Designing a minibinder against a Spirochaetales DUF3276 family protein

The target was a DUF3276 family protein from Spirochaetales, possibly a single domain of it.

Target sequence: MGQRGELFSTRFFAEEGRKTYFFNVKENRYHDIYLNIVESRKTERGFRRSSVVVFQENLDMFAISIEQVISCIQHRQDNCGQSFTVDNGRREYTLKLASQGKPALQITESRQDDSGFHREMVYVSTGVLDIFMARFKSALSYANTAIQNGRGYAEPETSTPYQTDSDD

Starting binder sequence: SEEFFDDSEALARDGLRFIQENPEAAGNEELAALLALAEGEPDMADFSEEQLDMAASIYINYIWSEREYDEYYQ

Here is the predicted structure of the unmutated complex.
Amino acid sequence: MGQRGELFSTRFFAEEGRKTYFFNVKENRYHDIYLNIVESRKTERGFRRSSVVVFQENLDMFAISIEQVISCIQHRQDNCGQSFTVDNGRREYTLKLASQGKPALQITESRQDDSGFHREMVYVSTGVLDIFMARFKSALSYANTAIQNGRGYAEPETSTPYQTDSDD
Amino acid sequence: SEEFFDDSEALARDGLRFIQENPEAAGNEELAALLALAEGEPDMADFSEEQLDMAASIYINYIWSEREYDEYYQ
């Protein structure tokens, strides 16, 4: 069995197990690193999944933005939100306090590609922002270490590398 | 976009087996410990609704990671 591109994964559960957040660090066949933030939710009809992807060249801006918005929320400031575009305007991230219903951090990834416009949204209750941020920082630290160790662009591998035990 | 997974019982069962084989995937010490003590097929009746939901969510993340890798990153 070959490596499936996942280098690191951490998670936490919320709402008595009805919500789960995953923070996955992955690489593609060119060894480009990306961070995948996943929200899994149990609904009356089954499980729903929302996923945001942040590629390595965009990690620093995303990390600065999410930290600033979470700090704004935790200091109870007004109008907590940031937006920025990357990839020559083909990708946009919006981070804000969603005010309808229970307060939550809303993370939105919008992108345009050959198949059209796509939008993904992850919601994080303000009551678990400390845990969310801790898990995000753990995944970010792993991703940054992998990038520094030369896990950036490389030629596609012709064989499957082995996963290492217990890298979490 | 969002994925919809509508067989919660099957997902929970497969999730319990997956965690039994991959204890670090549990992300919850109690769930991992209970499954480490089980011999053979886990009995769903031994787990709370919260634990079954956790197991299903872990398995969904595994399935989706495998699908993404197979479709986009080989």
């Amino acid at each position: 069995m070959g490596q499936r591109g996942e280098l690191f994964s951490t998670r936490f559960f919320a709402e008595e197990g009805r919500k789960t957040y995953f923070f996955n660090v992955k690489e593609n066949r060119y060894h480009d690193i990306y961070l995948n933030i996943v929200e899994s939710r149990k609904t009356e009809r089954g499980f729903r999944r929302s996923s945001v992807v942040v590629f390595q060249e965009n990690l620093d801006m995303f990390a600065i933005s999410i930290e600033q918005v979470i700090s704004c929320i935790q200091h109870r400031q007004d109008n907590c939100g940031q937006s920025f575009t990357v990839d020559n305007g083909r990708r946009e991230y919006t981070l804000k306090l969603a005010s309808q219903g229970k307060p939550a951090l809303q993370i939105t990834e919008s992108r345009q590609d050959d198949s059209g416009f796509h939008r993904e949204m992850v919601y994080v209750s303000t009551g678990v922002l400390d845990i969310f941020m801790a898990r995000f920082k753990s995944a970010l630290s792993y991703a940054n270490t992998a990038i520094q160790n030369g896990r950036g662009y490389a030629e596609p591998e012709t064989s499957t590398p082995y996963q290492t035990d217990s890298d979490d | 976009s969002e994925e919809f997974f509508d067989d919660s019982e099957a997902l929970a069962r497969d999730g319990l087996r997956f965690i039994q084989e991959n204890p670090e995937a549990a992300g919850n010490e109690e769930l991992a410990a209970l499954l480490a003590l089980a011999e053979g097929e886990p009995d769903m009746a031994d787990f709370s609704e919260e634990q079954l939901d956790m197991a299903a969510s872990i398995y969904i993340n595994y399935i989706w990671s495998e699908r993404e890798y197979d479709e986009y990153y080989q």

All structures and binding effects described here come from computation, not from experiment.

1. E3R, F5I and Y69H together were predicted to impair binding. In the starting design, the binder's Glu3 and Phe5 made backbone hydrogen bonds to target Arg49 and Phe47, Phe5 also lay against the Phe47 ring, and Tyr69 rested on target Arg4 and Gly5. The mutant could not be placed reliably, so its contacts are unknown. A positive charge near Arg49 or the loss of either large ring could have been responsible.

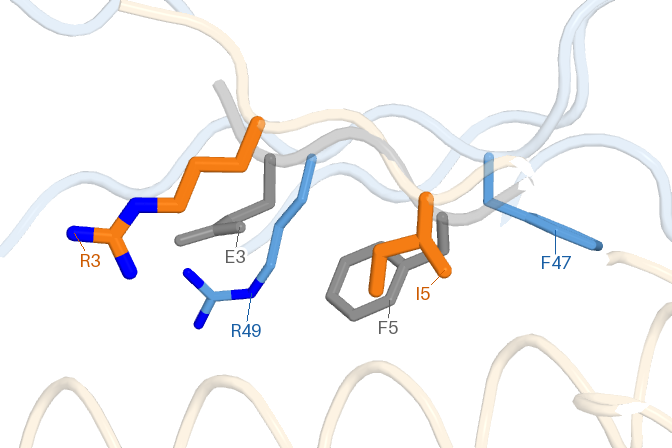
E3R and F5I beside target Phe47 and Arg49, with old side chains in gray, new ones in orange and target residues in blue. Dashes in these pictures mark polar contacts in a single prediction; the text counts only contacts that most of the models share.

2. Combining E2L, A56I and E66R gave a large predicted loss. Binder Glu2 had formed salt bridges with target Arg41 and Arg48, and Glu66 with Arg4, while Ala56 sat against Phe47. No dependable complex emerged. Removing acids from these arginines, and setting a positive charge opposite Arg4, plausibly cost a good deal, though the branched isoleucine may also have crowded Phe47.

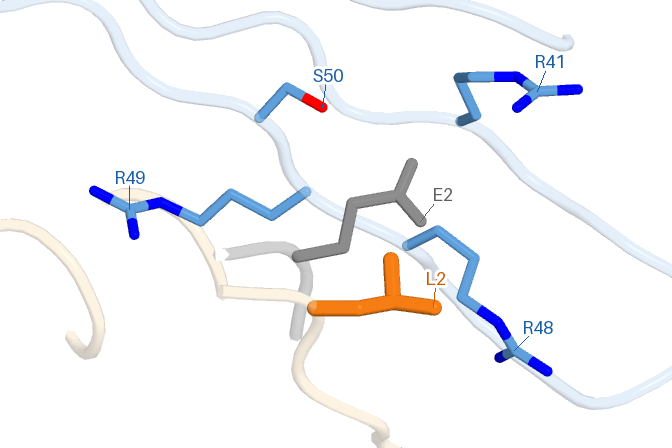
E2L with target Arg41, Arg48, Arg49 and Ser50.

3. F5L, M54H and D70E were expected to reduce affinity sharply, and the binding mode was uncertain. The original binder residues had contacted target Phe47, Phe13 and Arg4, respectively. Histidine is a more polar partner than methionine for the Phe13 ring, and glutamate keeps the charge but changes its reach. This was another failed design lacking Phe5, although neither isolated that position.

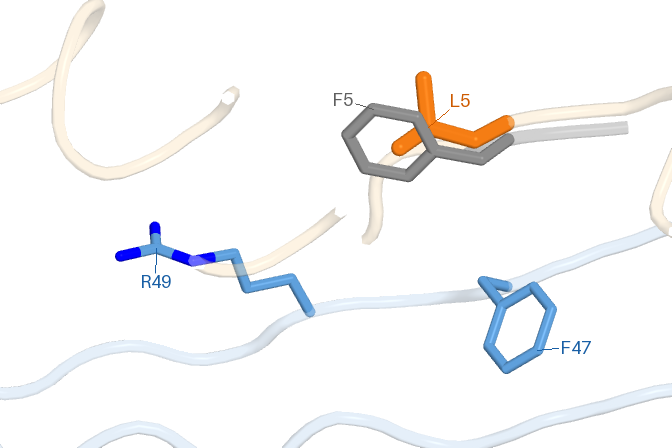
F5L next to target Phe47 and Arg49.

4. A25V, E29P, N61D and Q74R were predicted to improve binding, and this design became the baseline. In the binder's third helix, Asp61 kept the asparagine's contact with target Phe22 and hydrogen bond to Asn24, despite bringing a negative charge near Glu6. Val25 retained a backbone hydrogen bond to target Arg11. Position 29 stayed off the interface, and Arg74 gave up the glutamine's backbone bond to target Arg29. These contacts offer no clear explanation for the gain.

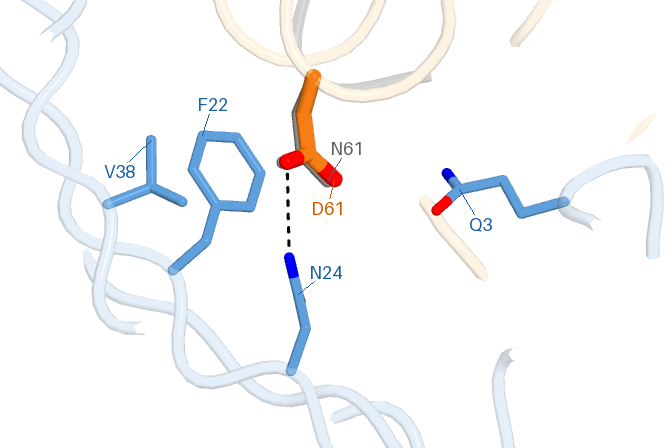
N61D among target Gln3, Phe22, Asn24 and Val38.

5. N22P alone was predicted to weaken binding. Binder Asn22, in a loop, had only grazed target Met1, and the proline made no lasting contact. The binder's C-terminal end actually gained interactions with target Asn28, Arg29 and Tyr30. The cost may therefore lie within the binder, since proline restricts the backbone and lacks an amide hydrogen.

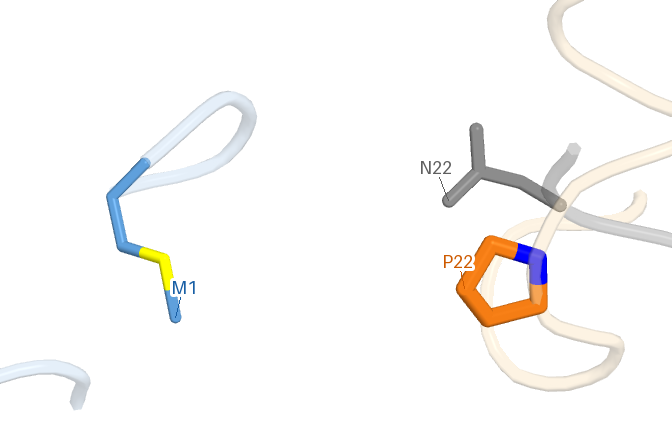
N22P near target Met1.

6. A large predicted loss followed E3W, F4Y and S57W. Binder Glu3 had paired its backbone with target Arg49, Phe4 had lain along Arg45, Gly46 and Arg48, and Ser57 had hydrogen-bonded to Ser40. The mutant had no trustworthy placement. Tryptophan at 57, where the third helix runs close to the target's strands, was a likely source of crowding, but the other mutations cannot be excluded.

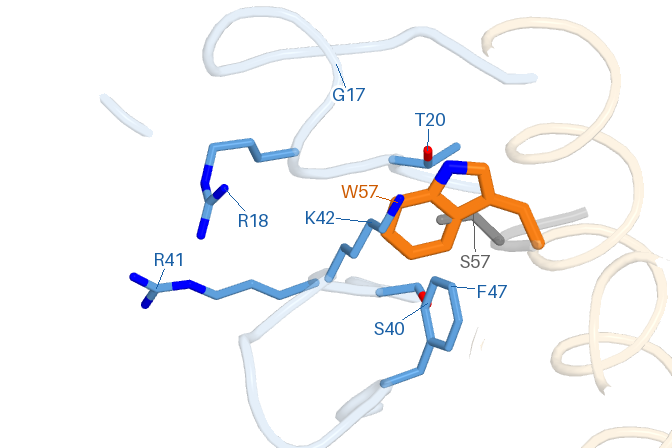
S57W with target Gly17, Arg18, Thr20, Ser40, Arg41, Lys42 and Phe47.

7. E49D was predicted to be neutral, leaving the baseline unchanged. Binder Glu49 had formed a salt bridge with target Lys42, which the shorter aspartate did not maintain. Elsewhere, binder Asp70 gained a backbone hydrogen bond to target Arg29. The Glu49 bridge appeared dispensable, as solvent-exposed ion pairs often are.

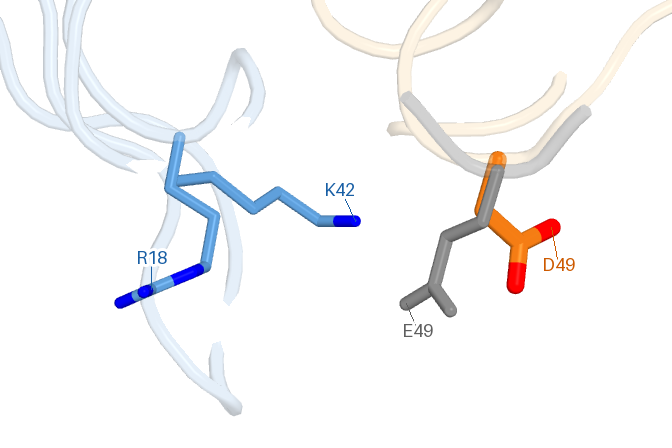
E49D beside target Arg18 and Lys42.

8. G27K, M54L, D61V and Y72W were expected to reduce affinity. Binder Val61 contacted target Phe22 and Val38 but could not reproduce the aspartate's hydrogen bond to Asn24, and binder Ser65 lost its bond to target Gln3. Leu54 preserved the contact with target Phe13. Lys27 lost the glycine's marginal contacts, and Trp72 only brushed target Asn28, against which the tyrosine had rested. The missing polar interactions may have mattered, though no mutation can be singled out.

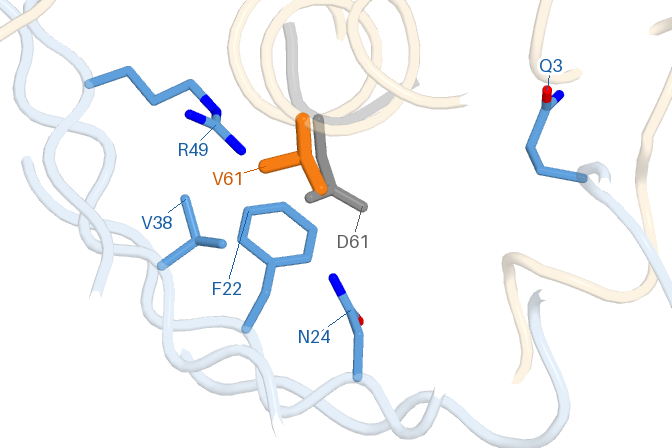
D61V with target Gln3, Phe22, Asn24, Val38 and Arg49.

9. V25E left predicted binding essentially unchanged and was not kept. Binder Glu25 preserved the backbone hydrogen bond to target Arg11 and added a salt bridge to it, but also approached target Glu6. Attraction and repulsion may have cancelled. Alanine, valine and glutamate all supported the backbone bond, suggesting a tolerant position.

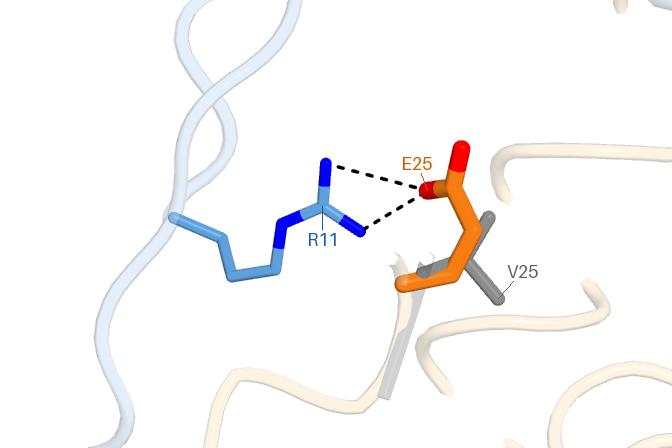
V25E next to target Arg11.

10. A56N was predicted to be deleterious. Binder Asn56 still touched target Phe47, as the alanine had, but binder Ser8 lost its contact with that ring, and new contacts at the C-terminal end did not compensate. A larger, polar side chain probably fitted poorly among the residues surrounding Phe47. A preference for something small would also fit the loss in design 2, which carried isoleucine here.

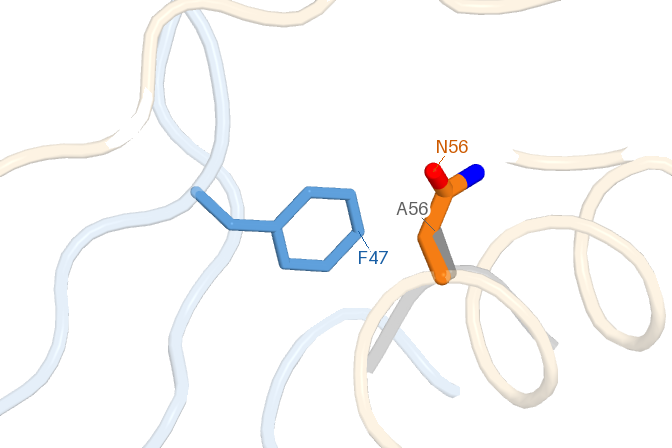
A56N against target Phe47.

11. S1K, E3Q and D61F were predicted to impair binding. Binder Phe61 spread over target Gln3, Phe22, Asn24 and Val38 and made a backbone hydrogen bond to Gln3, but the bond to Asn24 disappeared, as did that between binder Ser65 and target Lys26. Lys1 kept its backbone bond to target Glu120 but lost the one to Arg119, while Gln3 of the binder stayed paired with target Arg49. As with valine, added hydrophobic contact at 61 may not have repaid the lost polar bonds, although both substitutions came with other mutations.

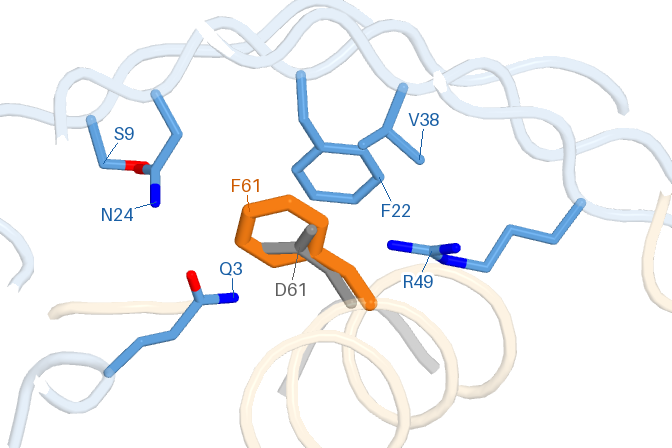
D61F among target Gln3, Ser9, Phe22, Asn24, Val38 and Arg49.

12. With S57A, predicted affinity stayed about the same, and the baseline was retained. The binder exchanged a hydrogen bond to target Ser40 for a methyl contact with Thr20. The hydroxyl seemed unnecessary. Read alongside the tryptophan design, this suggested that small size mattered more here than hydrogen bonding.

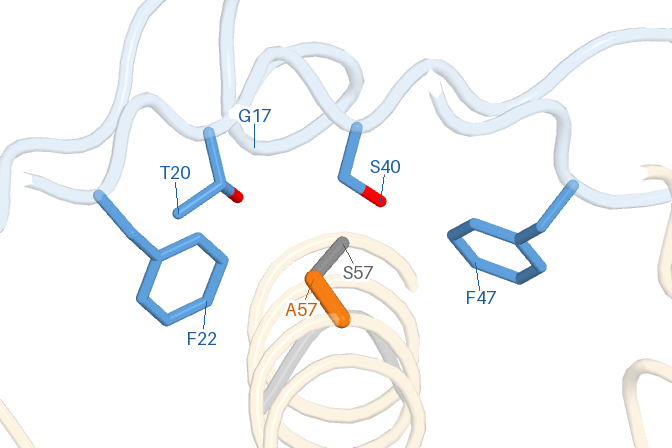
S57A with target Gly17, Thr20, Phe22, Ser40 and Phe47.

13. F4L was predicted to strengthen binding and was carried forward. In the binder's N-terminal loop, Leu4 lay against the same target residues as the phenylalanine, Arg45, Gly46 and Arg48, while the backbone bond from binder Glu3 to target Arg49 was lost. The contacts alone do not account for the gain. A smaller, more flexible side chain may have settled better against the glycine and the aliphatic parts of the arginines.

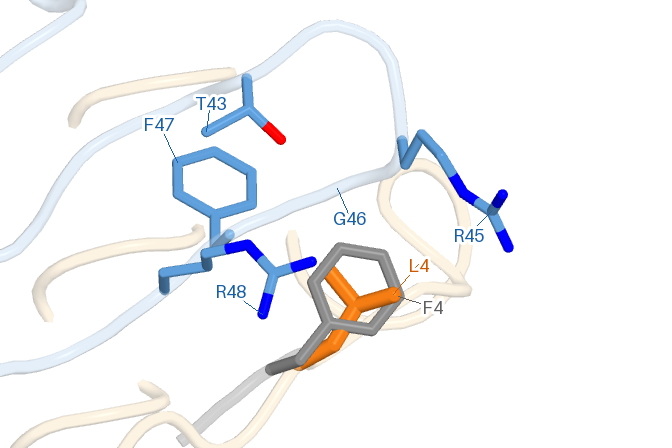
F4L beside target Thr43, Arg45, Gly46, Phe47 and Arg48.

14. D53E, conservative as it was, produced a predicted loss. Binder Asp53 had rested against target Lys42 and Phe47 and formed a salt bridge with the lysine. Glutamate kept the packing but not the bridge, and binder Glu49 also lost its bridge to Lys42. The longer side chain may have left an unpaired charge near the Phe47 ring.

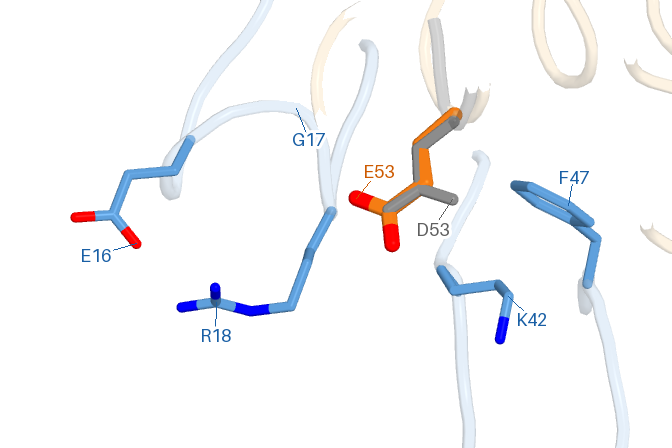
D53E with target Glu16, Gly17, Arg18, Lys42 and Phe47.

15. S8T, S57A and W64V were expected to enhance affinity, and all were adopted. Binder Thr8 extended the serine's contact with target Phe47 to Gly46, Ala57 traded hydrogen bonds to Thr20 and Ser40 for packing against Thr20, and Val64 still touched target Arg49. That arginine gained a salt bridge with binder Asp61, a contact with Phe5 and a restored backbone bond with Glu3, while binder Glu68 lost its links to Arg49 and Tyr34. Removing the tryptophan may have freed Arg49 to reach Asp61. Since S57A had been neutral on an earlier baseline, the other mutations or the combination probably supplied the gain.

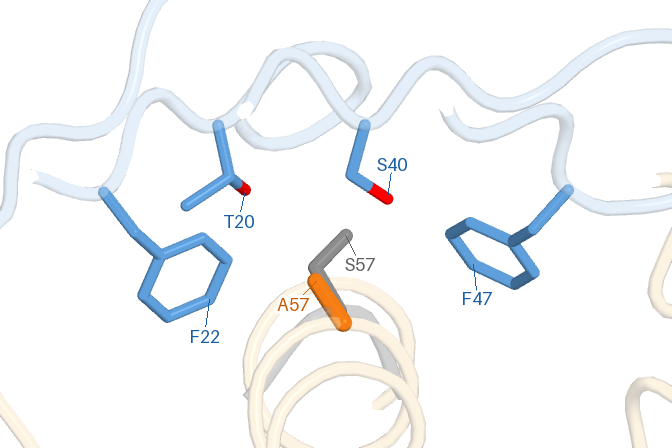
S57A near target Thr20, Phe22, Ser40 and Phe47.

16. D53L, I58V and Y73I were predicted to be beneficial and formed the new baseline. Binder Leu53 gave up the salt bridge but still contacted target Lys42 and Phe47 and also reached Gly17 and Arg18. Val58 drew back from target Phe13 and Phe22, and Ile73 exchanged the tyrosine's contacts with target Val53 and Phe55 for a backbone hydrogen bond to Asn28. The N-terminal loop also rearranged, with binder Glu2 gaining hydrogen bonds to target Arg48 and Ser50 as Glu3 and Phe5 released Arg49. Leucine was the likeliest contributor, though it was not isolated: unlike Glu53, it could cover this site without leaving a charge unpaired.

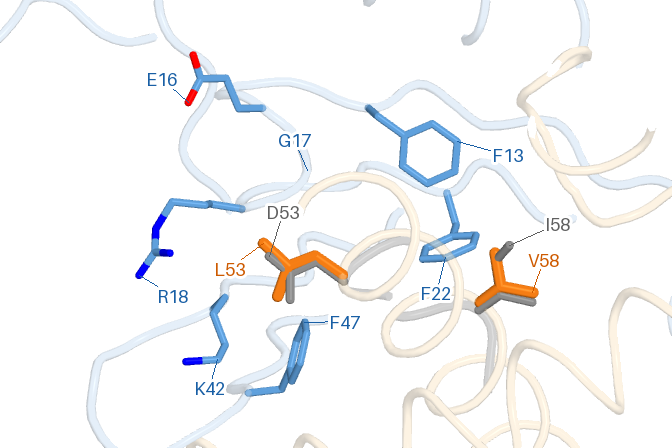
D53L and I58V with target Phe13, Glu16, Gly17, Arg18, Phe22, Lys42 and Phe47.

17. R74E had no appreciable predicted effect and was not retained. In the baseline, the binder's terminal Arg74 formed salt bridges with target Asp32 and Glu57 and lay against Phe55. Glutamate lost the bridges and only skimmed Phe55 and Arg91, and binder Tyr69 lost contact with target Arg29. Such tolerance of a charge reversal suggested that this chain end contributed little.

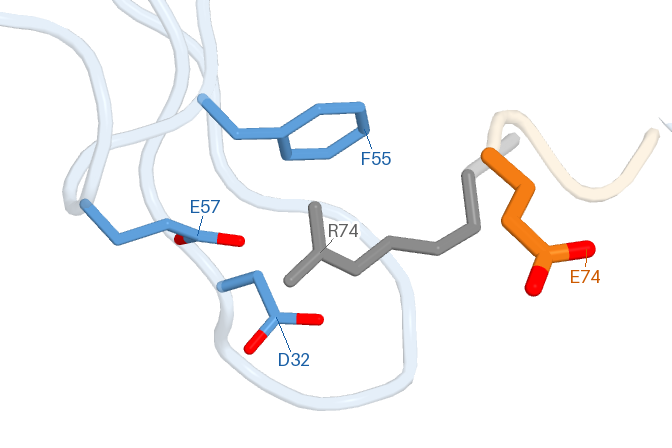
R74E beside target Asp32, Phe55 and Glu57.

18. E2W, L4Y, G27L and D70Q were predicted to weaken binding greatly. Binder Trp2 lay across target Glu39, Arg48, Arg49 and Ser50 but lost the glutamate's salt bridge to Arg41 and hydrogen bonds to Arg48 and Ser50. Tyr4 touched only Arg48, abandoning Arg45 and Gly46, and Gln70 lost the salt bridge to target Arg4. New contacts, including binder Leu27 against target Arg11, did not compensate. The loss of acids facing arginines and the poorer fit at position 4 probably both contributed.

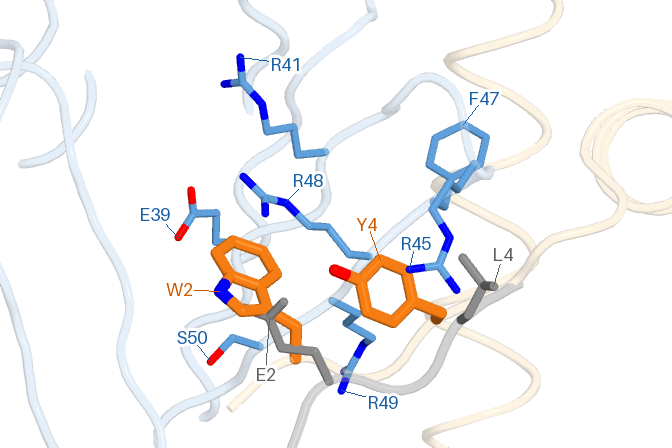
E2W and L4Y with target Glu39, Arg41, Arg45, Phe47, Arg48, Arg49 and Ser50.

Design 16 was the best overall, with a confidently modelled interface and a large predicted gain over the start. It carried F4L, S8T, A25V, E29P, D53L, S57A, I58V, N61D, W64V, Y73I and Q74R.

Final binder sequence: SEELFDDTEALARDGLRFIQENPEVAGNPELAALLALAEGEPDMADFSEEQLLMAAAVYIDYIVSEREYDEYIR

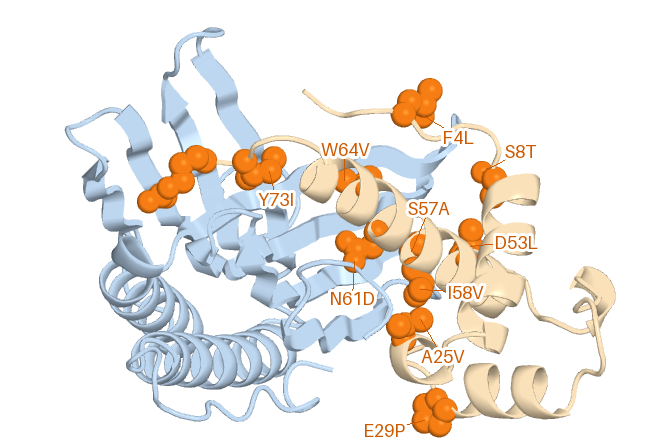
The final complex, with the target in pale blue, the binder in pale orange and side chains that differ from the start as orange spheres.

The predictions favor a binder that surrounds target Phe47 with closely fitting, mostly nonpolar side chains: Phe5, Thr8, Leu53, Ala56 and Ile60. Binder positions 56 and 57 appear best kept small, and leucine is preferred to an aromatic ring at 4, against target Arg45, Gly46 and Arg48. Binder Met54 covers target Phe13, while position 61 seems to need a short polar residue such as aspartate, able to touch Phe22 and bond to Asn24 and Arg49.

Around this core, the target's arginines favor acids: binder Glu2 for Arg41, and Glu66 and Asp70 for Arg4, although the evidence comes only from combined mutations. The salt bridges made by binder positions 49 and 74 appear optional, and position 25 works mainly through its backbone. The predictions argue against proline at 22, glutamate at 53 and asparagine at 56 and, less directly, against bulk at 57 or hydrophobic replacements at 2 and 61.